Substitutions in a nanobody against an HPr family phosphocarrier protein

Our target is an HPr family phosphocarrier protein from Paenibacillus.

Target sequence: MEKQFTIKNPQGIHARPAGAIMKKATEYANAQIMLEFNGRKVSAKSITGVLTLGMKAGDIITVSAEGDQAAEAIDAVGAVLETVLD

Starting nanobody, numbered sequentially rather than by an antibody scheme: QVQLVESGGGLAKPGGSLRLSCVATGTLPEIIELGWYRQAPGKDRELVAEIVIRDFINYADSVKGRFTISRDDAKNAVYLQMSDLKSEDTAVYYCNIKTVSYRGGRPIIDDYWGQGTRVTVSS

Every structure and outcome here is a model's prediction, and none comes from an experiment.

1. In our computational screen, the nanobody substitutions E30I and D55Y are predicted to weaken binding. Position 30, in CDR1, only grazes target A15 with either side chain. In CDR2, D55 forms a salt bridge with target K23, whereas tyrosine finds no lasting partner. Losing that charge pair may outweigh the contacts CDR3 gains with target A15 and L51.

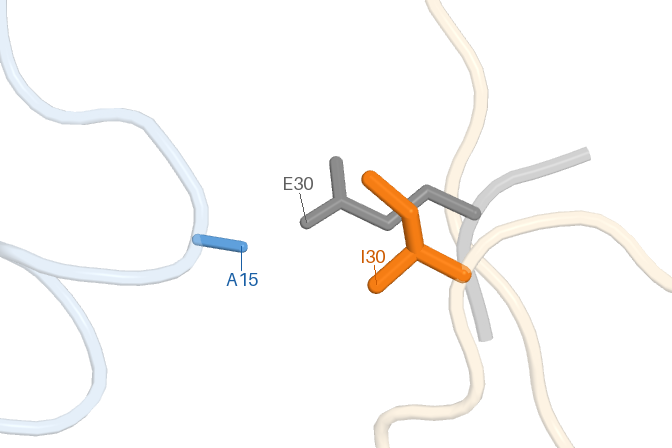
E30I beside target A15, with the old side chain in gray, the new one in orange and the target in blue. Each close-up shows one of several predicted models, with close polar atoms joined by dashes; some don't hold up in repeat predictions, and the text doesn't count them.

2. With V52T and D55N, both in CDR2, predicted affinity falls sharply from that of the starting design. V52 rests against target M22 and I47, so threonine brings a hydroxyl to a greasy patch, while asparagine removes the charge facing target K23. Either could hurt, but this candidate cannot be placed reliably on the target.

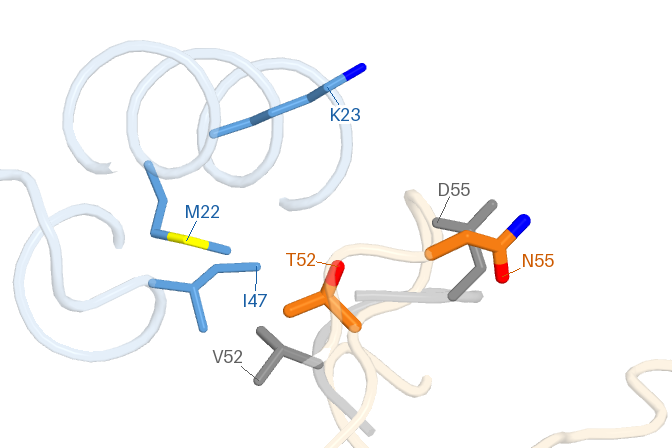
V52T and D55N with target M22, K23 and I47.

3. Pairing I53E with F56V in CDR2 appears to impair modelled binding. I53 lies against target A15, G19 and I47; glutamate leaves A15 and reaches target K23, but carries a charge onto a largely nonpolar surface. Valine keeps the contacts of F56 with target M22 and K23 and loses T26.

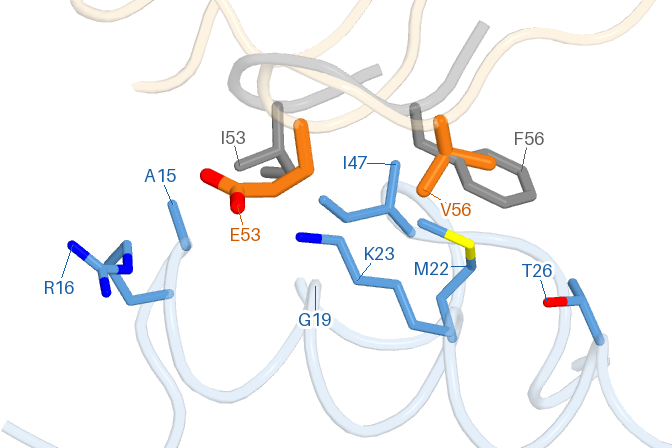
I53E and F56V with target A15, G19, M22, K23, T26 and I47.

4. I53Y with F56N is predicted to leave binding about the same. Tyrosine keeps the isoleucine's partners and adds target R16, while asparagine holds only target M22. A gain at one position may offset a loss at the other. We keep the starting design.

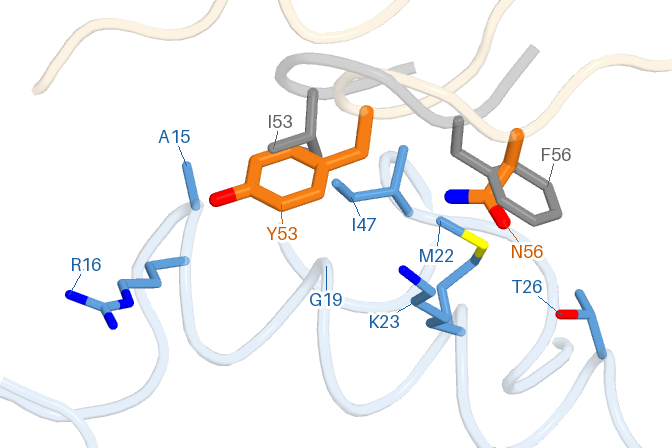
I53Y and F56N with target A15, R16, G19, M22 and I47.

5. Computed affinity is maintained following Y102E in CDR3. Tyrosine only brushes target H14, A15 and L51, and glutamate instead forms a salt bridge with target K56. The new charge pair brings no clear benefit, perhaps because water competes well for both charges.

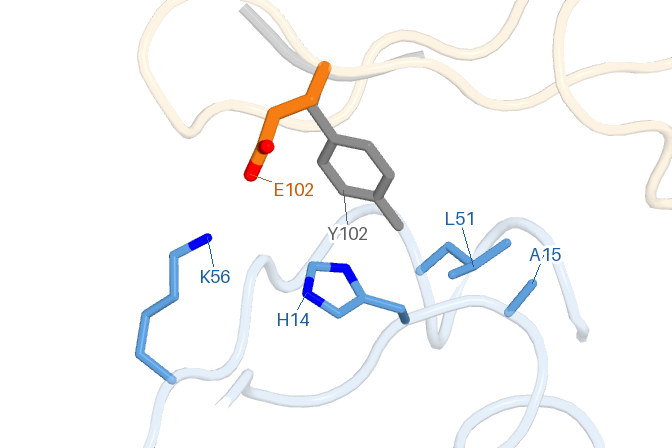
Y102E with target H14, A15, L51 and K56.

6. E33I in CDR1, together with F56W, appears to have little effect on predicted binding. Isoleucine leans on target I47 as glutamate does, and tryptophan covers the same target M22, K23 and T26 as phenylalanine. Neither side chain finds a new partner.

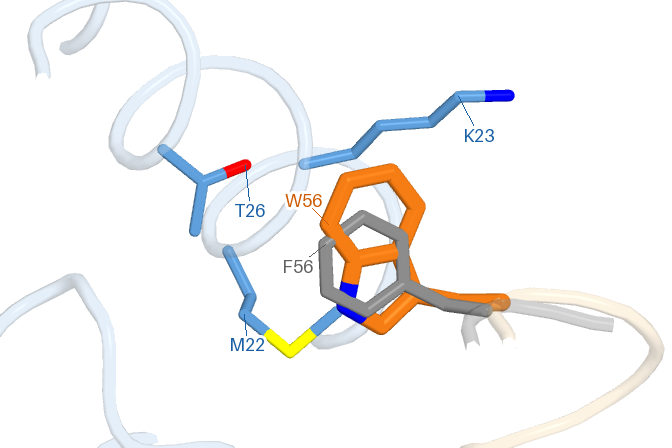
F56W with target M22, K23 and T26.

7. Our screen predicts essentially unchanged binding for E33I with G105W. Position 33 again stays against target I47. In CDR3, tryptophan turns a glancing contact with target K56 into side-chain packing, with no evident reward.

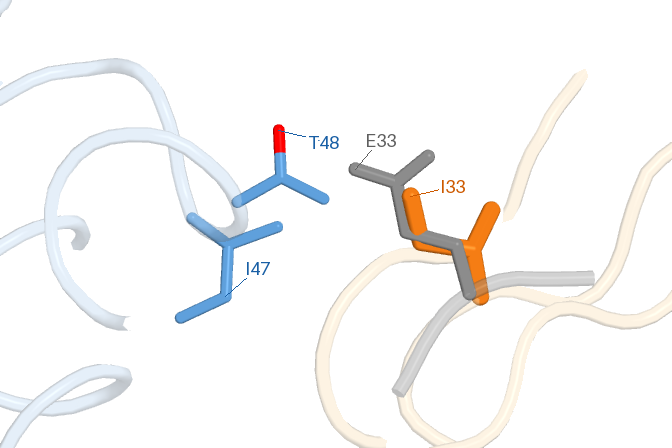
E33I with target I47 and T48.

8. Following Y102L and G105L, expected affinity drops far below that of the best design so far, still our starting sequence. Y102 skims target H14, A15 and L51, and G105 skims target K56. Such light contacts do not explain the loss, and the candidate has no dependable bound structure to inspect.

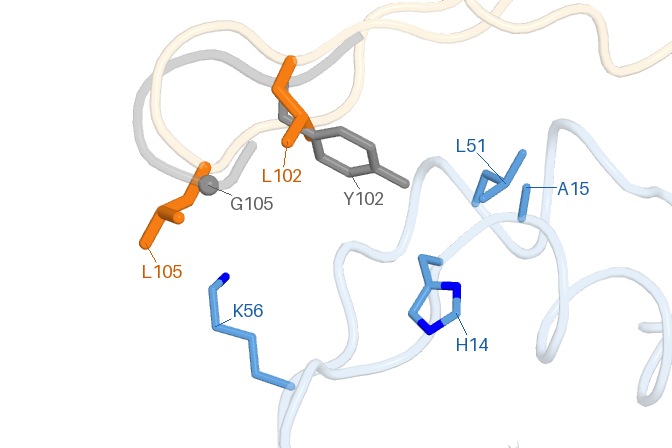
Y102L and G105L with target H14, A15, L51 and K56.

9. The CDR3 pair K98Q and D110Y appears to impair modelled binding severely. K98 hardly reaches target T48, D110 has no stable target partner, and the candidate's placement is uncertain. The two charges might support the loop's shape, but the contacts offer no explanation.

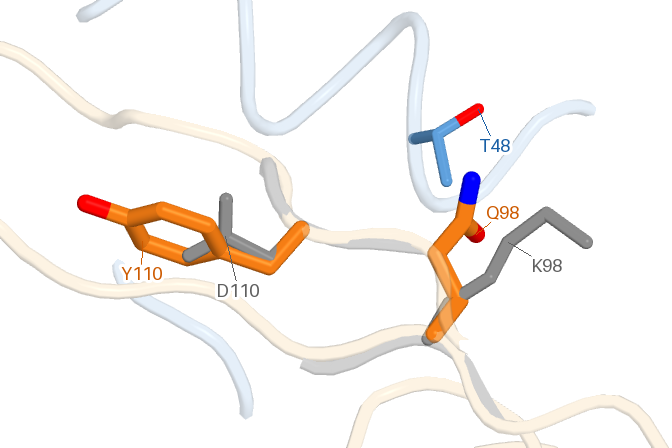
K98Q and D110Y, overlaid on the earlier design's pose, with target T48.

10. E33Q with F56W is predicted to strengthen binding. Tryptophan still lies across target M22, K23 and T26, and now hydrogen-bonds to T26, which a phenylalanine side chain cannot do. Glutamine sits more loosely than glutamate, just touching target I47 and T48. Candidate 6 has the same tryptophan without this bond, so position 33 may influence how the ring settles. Although binder R54 now approaches the like charge of target R16, we carry both substitutions forward.

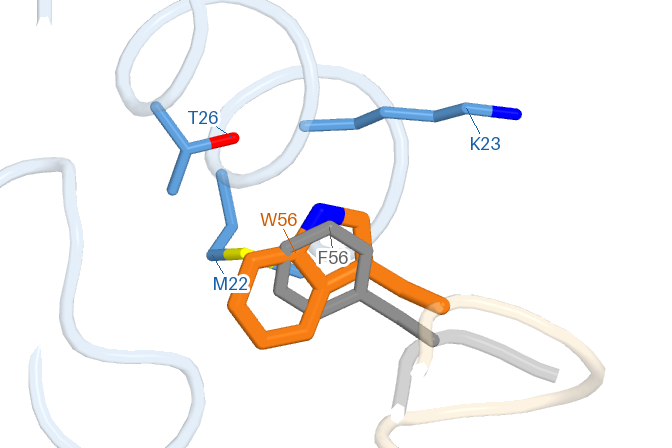
F56W with target M22, K23 and T26.

11. Relative to that new design, predicted affinity increases following P107G in CDR3. Proline presses against target L51 and T52; glycine makes a backbone-to-backbone hydrogen bond with L51. Glycine has the amide hydrogen and flexibility that proline lacks, which plausibly lets the loop reseat. Binder V100 and Y102 also close onto target L51, and Y102 trades a hydrogen bond with target H14 for one with the backbone of target A15. We keep P107G.

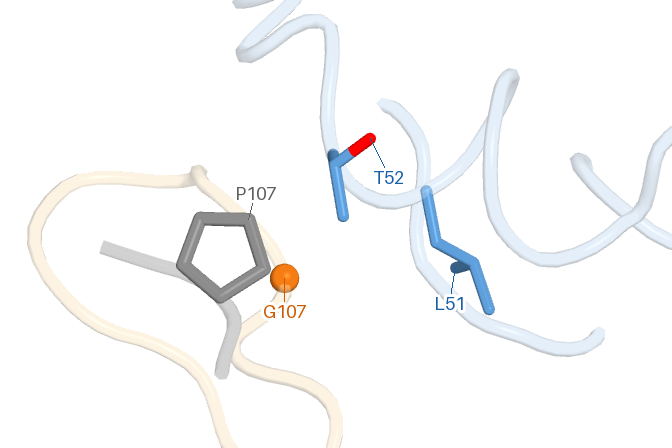
P107G with target L51 and T52.

12. E30K with R106L appears to damage computed binding greatly. E30 scarcely meets target A15. Replacing R106, in CDR3, removes a positive charge near target R40, but that arginine also hydrogen-bonds to the backbone of target T52 and lies against target T52 and G54. With no trustworthy complex, we cannot separate its loss from the charge reversal at position 30.

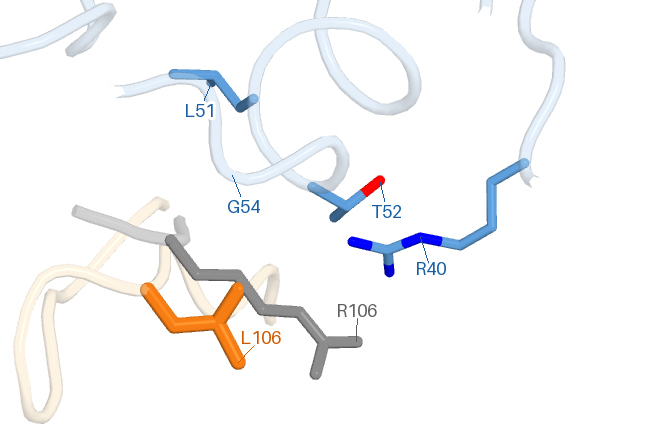
R106L with target R40, L51, T52 and G54.

13. In our screen, V52Y with R54W is predicted to weaken binding. Tryptophan removes the charge near target R16 and spreads over target G19, M22, K23 and I47. However, binder position 52 loses target M22, and binder I53 loses target A15 and I47. The two large rings may crowd out the existing CDR2 fit.

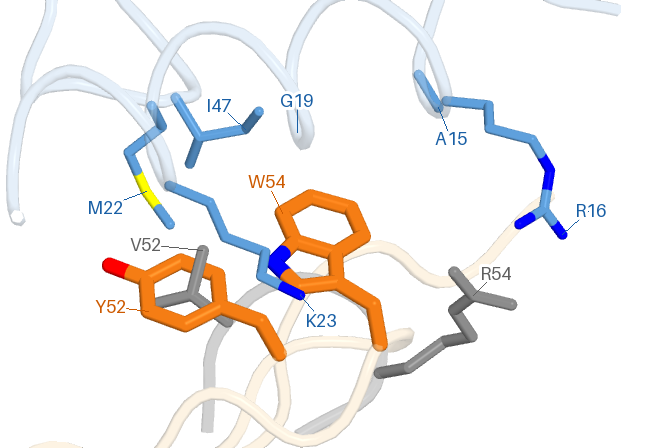
V52Y and R54W with target A15, R16, G19, M22, K23 and I47.

14. Modelled affinity decreases steeply following I32L and Y102S. In the best design so far, I32 of CDR1 and Y102 both meet target L51, and Y102 also engages target H14 and the A15 backbone. Serine is probably too short for that job, though leucine's different shape may contribute. No reliable bound arrangement emerges.

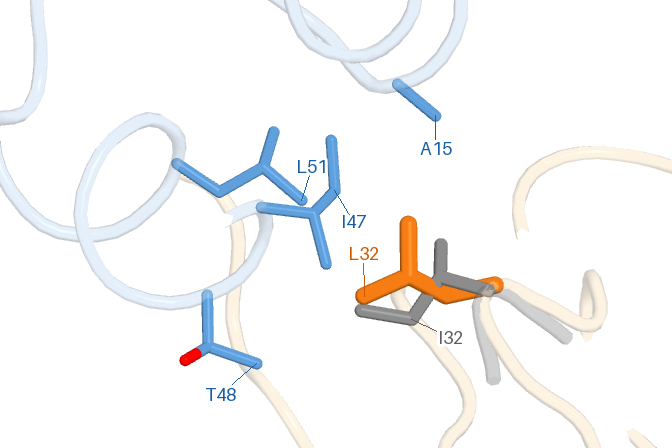
I32L with target A15, I47, T48 and L51.

15. I32Y with Y102S appears to impair predicted binding severely. Tyrosine at 32 extends from target L51 onto I47 and T48, but serine makes no steady contact. Despite some gains elsewhere, binder V52 leaves target M22 and I47, and W56 leaves target T26. The shared Y102S is a suspect here and in candidate 14, although neither isolates it.

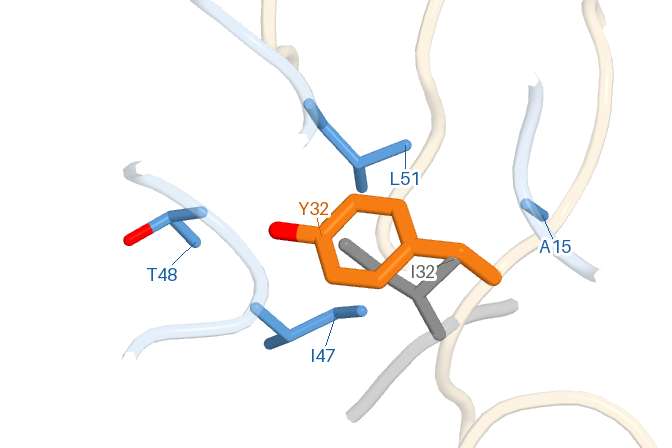
I32Y with target A15, I47, T48 and L51.

16. I53Q alone is predicted to weaken binding greatly. Glutamine keeps target I47 but exchanges target A15 for G19, and binder I109 loses target T52. The changes look modest for so large an effect; a polar amide may be costly to bury on this nonpolar patch, consistent with the glutamate in candidate 3.

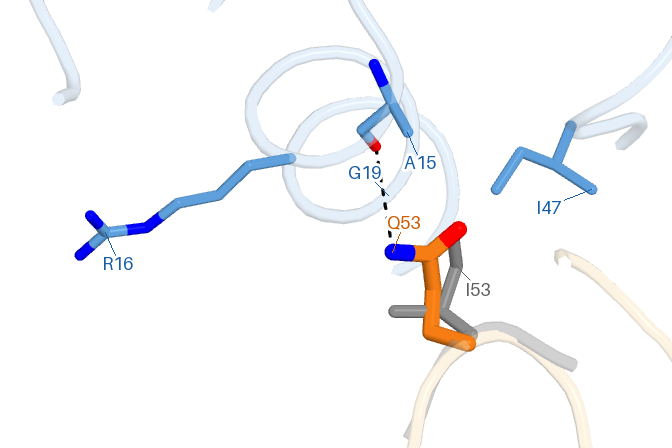
I53Q with target A15, R16, G19 and I47.

17. Following I53Y and G105A, computed affinity increases over the best design so far. Tyrosine retains target A15 and I47 and adds R16 and G19, its broad ring apparently suiting this helical surface. Alanine settles against target G54 and K56, where glycine only grazes G54. Binder I32 gains target I47, and the G104 backbone hydrogen-bonds to target H14, while R106 and I109 let go of target T52. We keep both substitutions without crediting either alone.

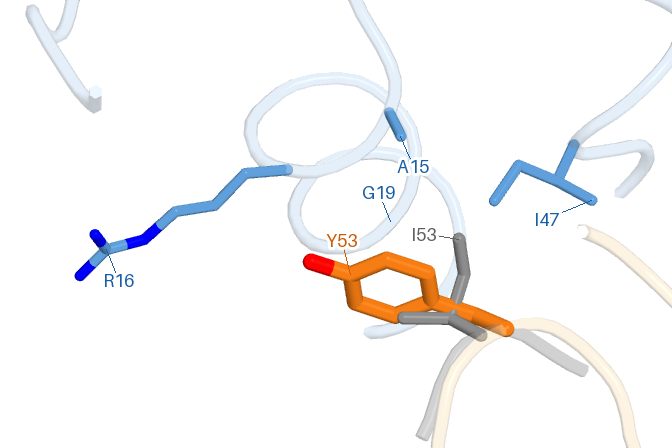
I53Y with target A15, R16, G19 and I47.

18. D110Y with D111S appears to have no appreciable effect on predicted binding. Neither CDR3 position holds a contact with the target before or after, and we leave both substitutions behind. Tolerance of D110Y here casts suspicion on K98Q in candidate 9, though the surrounding sequence differs.

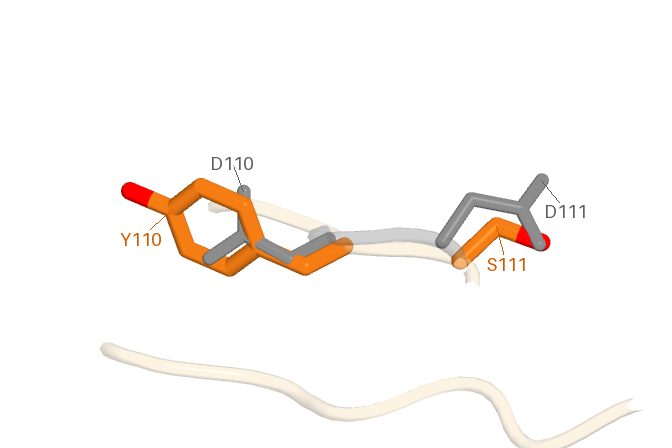
D110Y and D111S, with no target residue near enough to draw.

The best design overall is candidate 17, which carries E33Q, I53Y, F56W, G105A and P107G. It is predicted to bind far better than the starting nanobody, with a confidently modelled interface.

Final sequence: QVQLVESGGGLAKPGGSLRLSCVATGTLPEIIQLGWYRQAPGKDRELVAEIVYRDWINYADSVKGRFTISRDDAKNAVYLQMSDLKSEDTAVYYCNIKTVSYRGARGIIDDYWGQGTRVTVSS

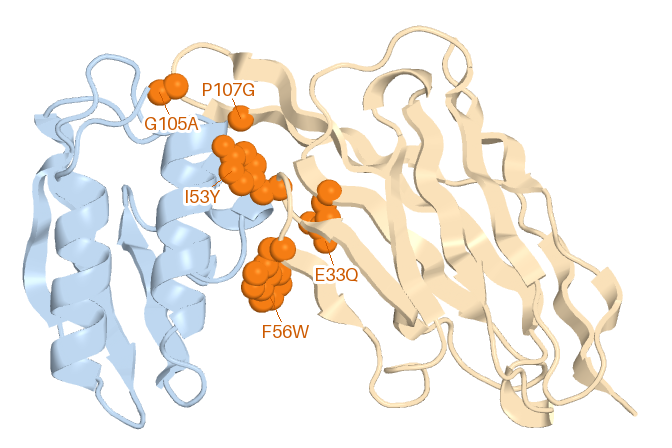
The whole final complex, with the target in pale blue, the binder in pale orange and the side chains that differ from the start as orange spheres.

So what does this target want? The predictions favor nonpolar and aromatic cover for its helices. In CDR2, that means a compact V52 on target M22 and I47, Y53 across target A15, R16, G19 and I47, and W56 on target M22 and T26, accompanied by glutamine at binder position 33. Binder I32, V100, Y102 and I109 gather around target L51.

In CDR3, they favor small residues and hydrogen bonds involving the backbone: G107 bonds to target L51, G104 to target H14, and Y102 to target A15, while A105 fits against target G54 and K56.

They disfavor glutamine at binder position 53 and, on the less certain evidence of paired substitutions, glutamate there, polar or bulky replacements for V52, serine or leucine at 102, and the loss of D55, K98 or R106. An added salt bridge or a larger side chain does not by itself ensure better predicted binding, so judge each new contact alongside those it displaces.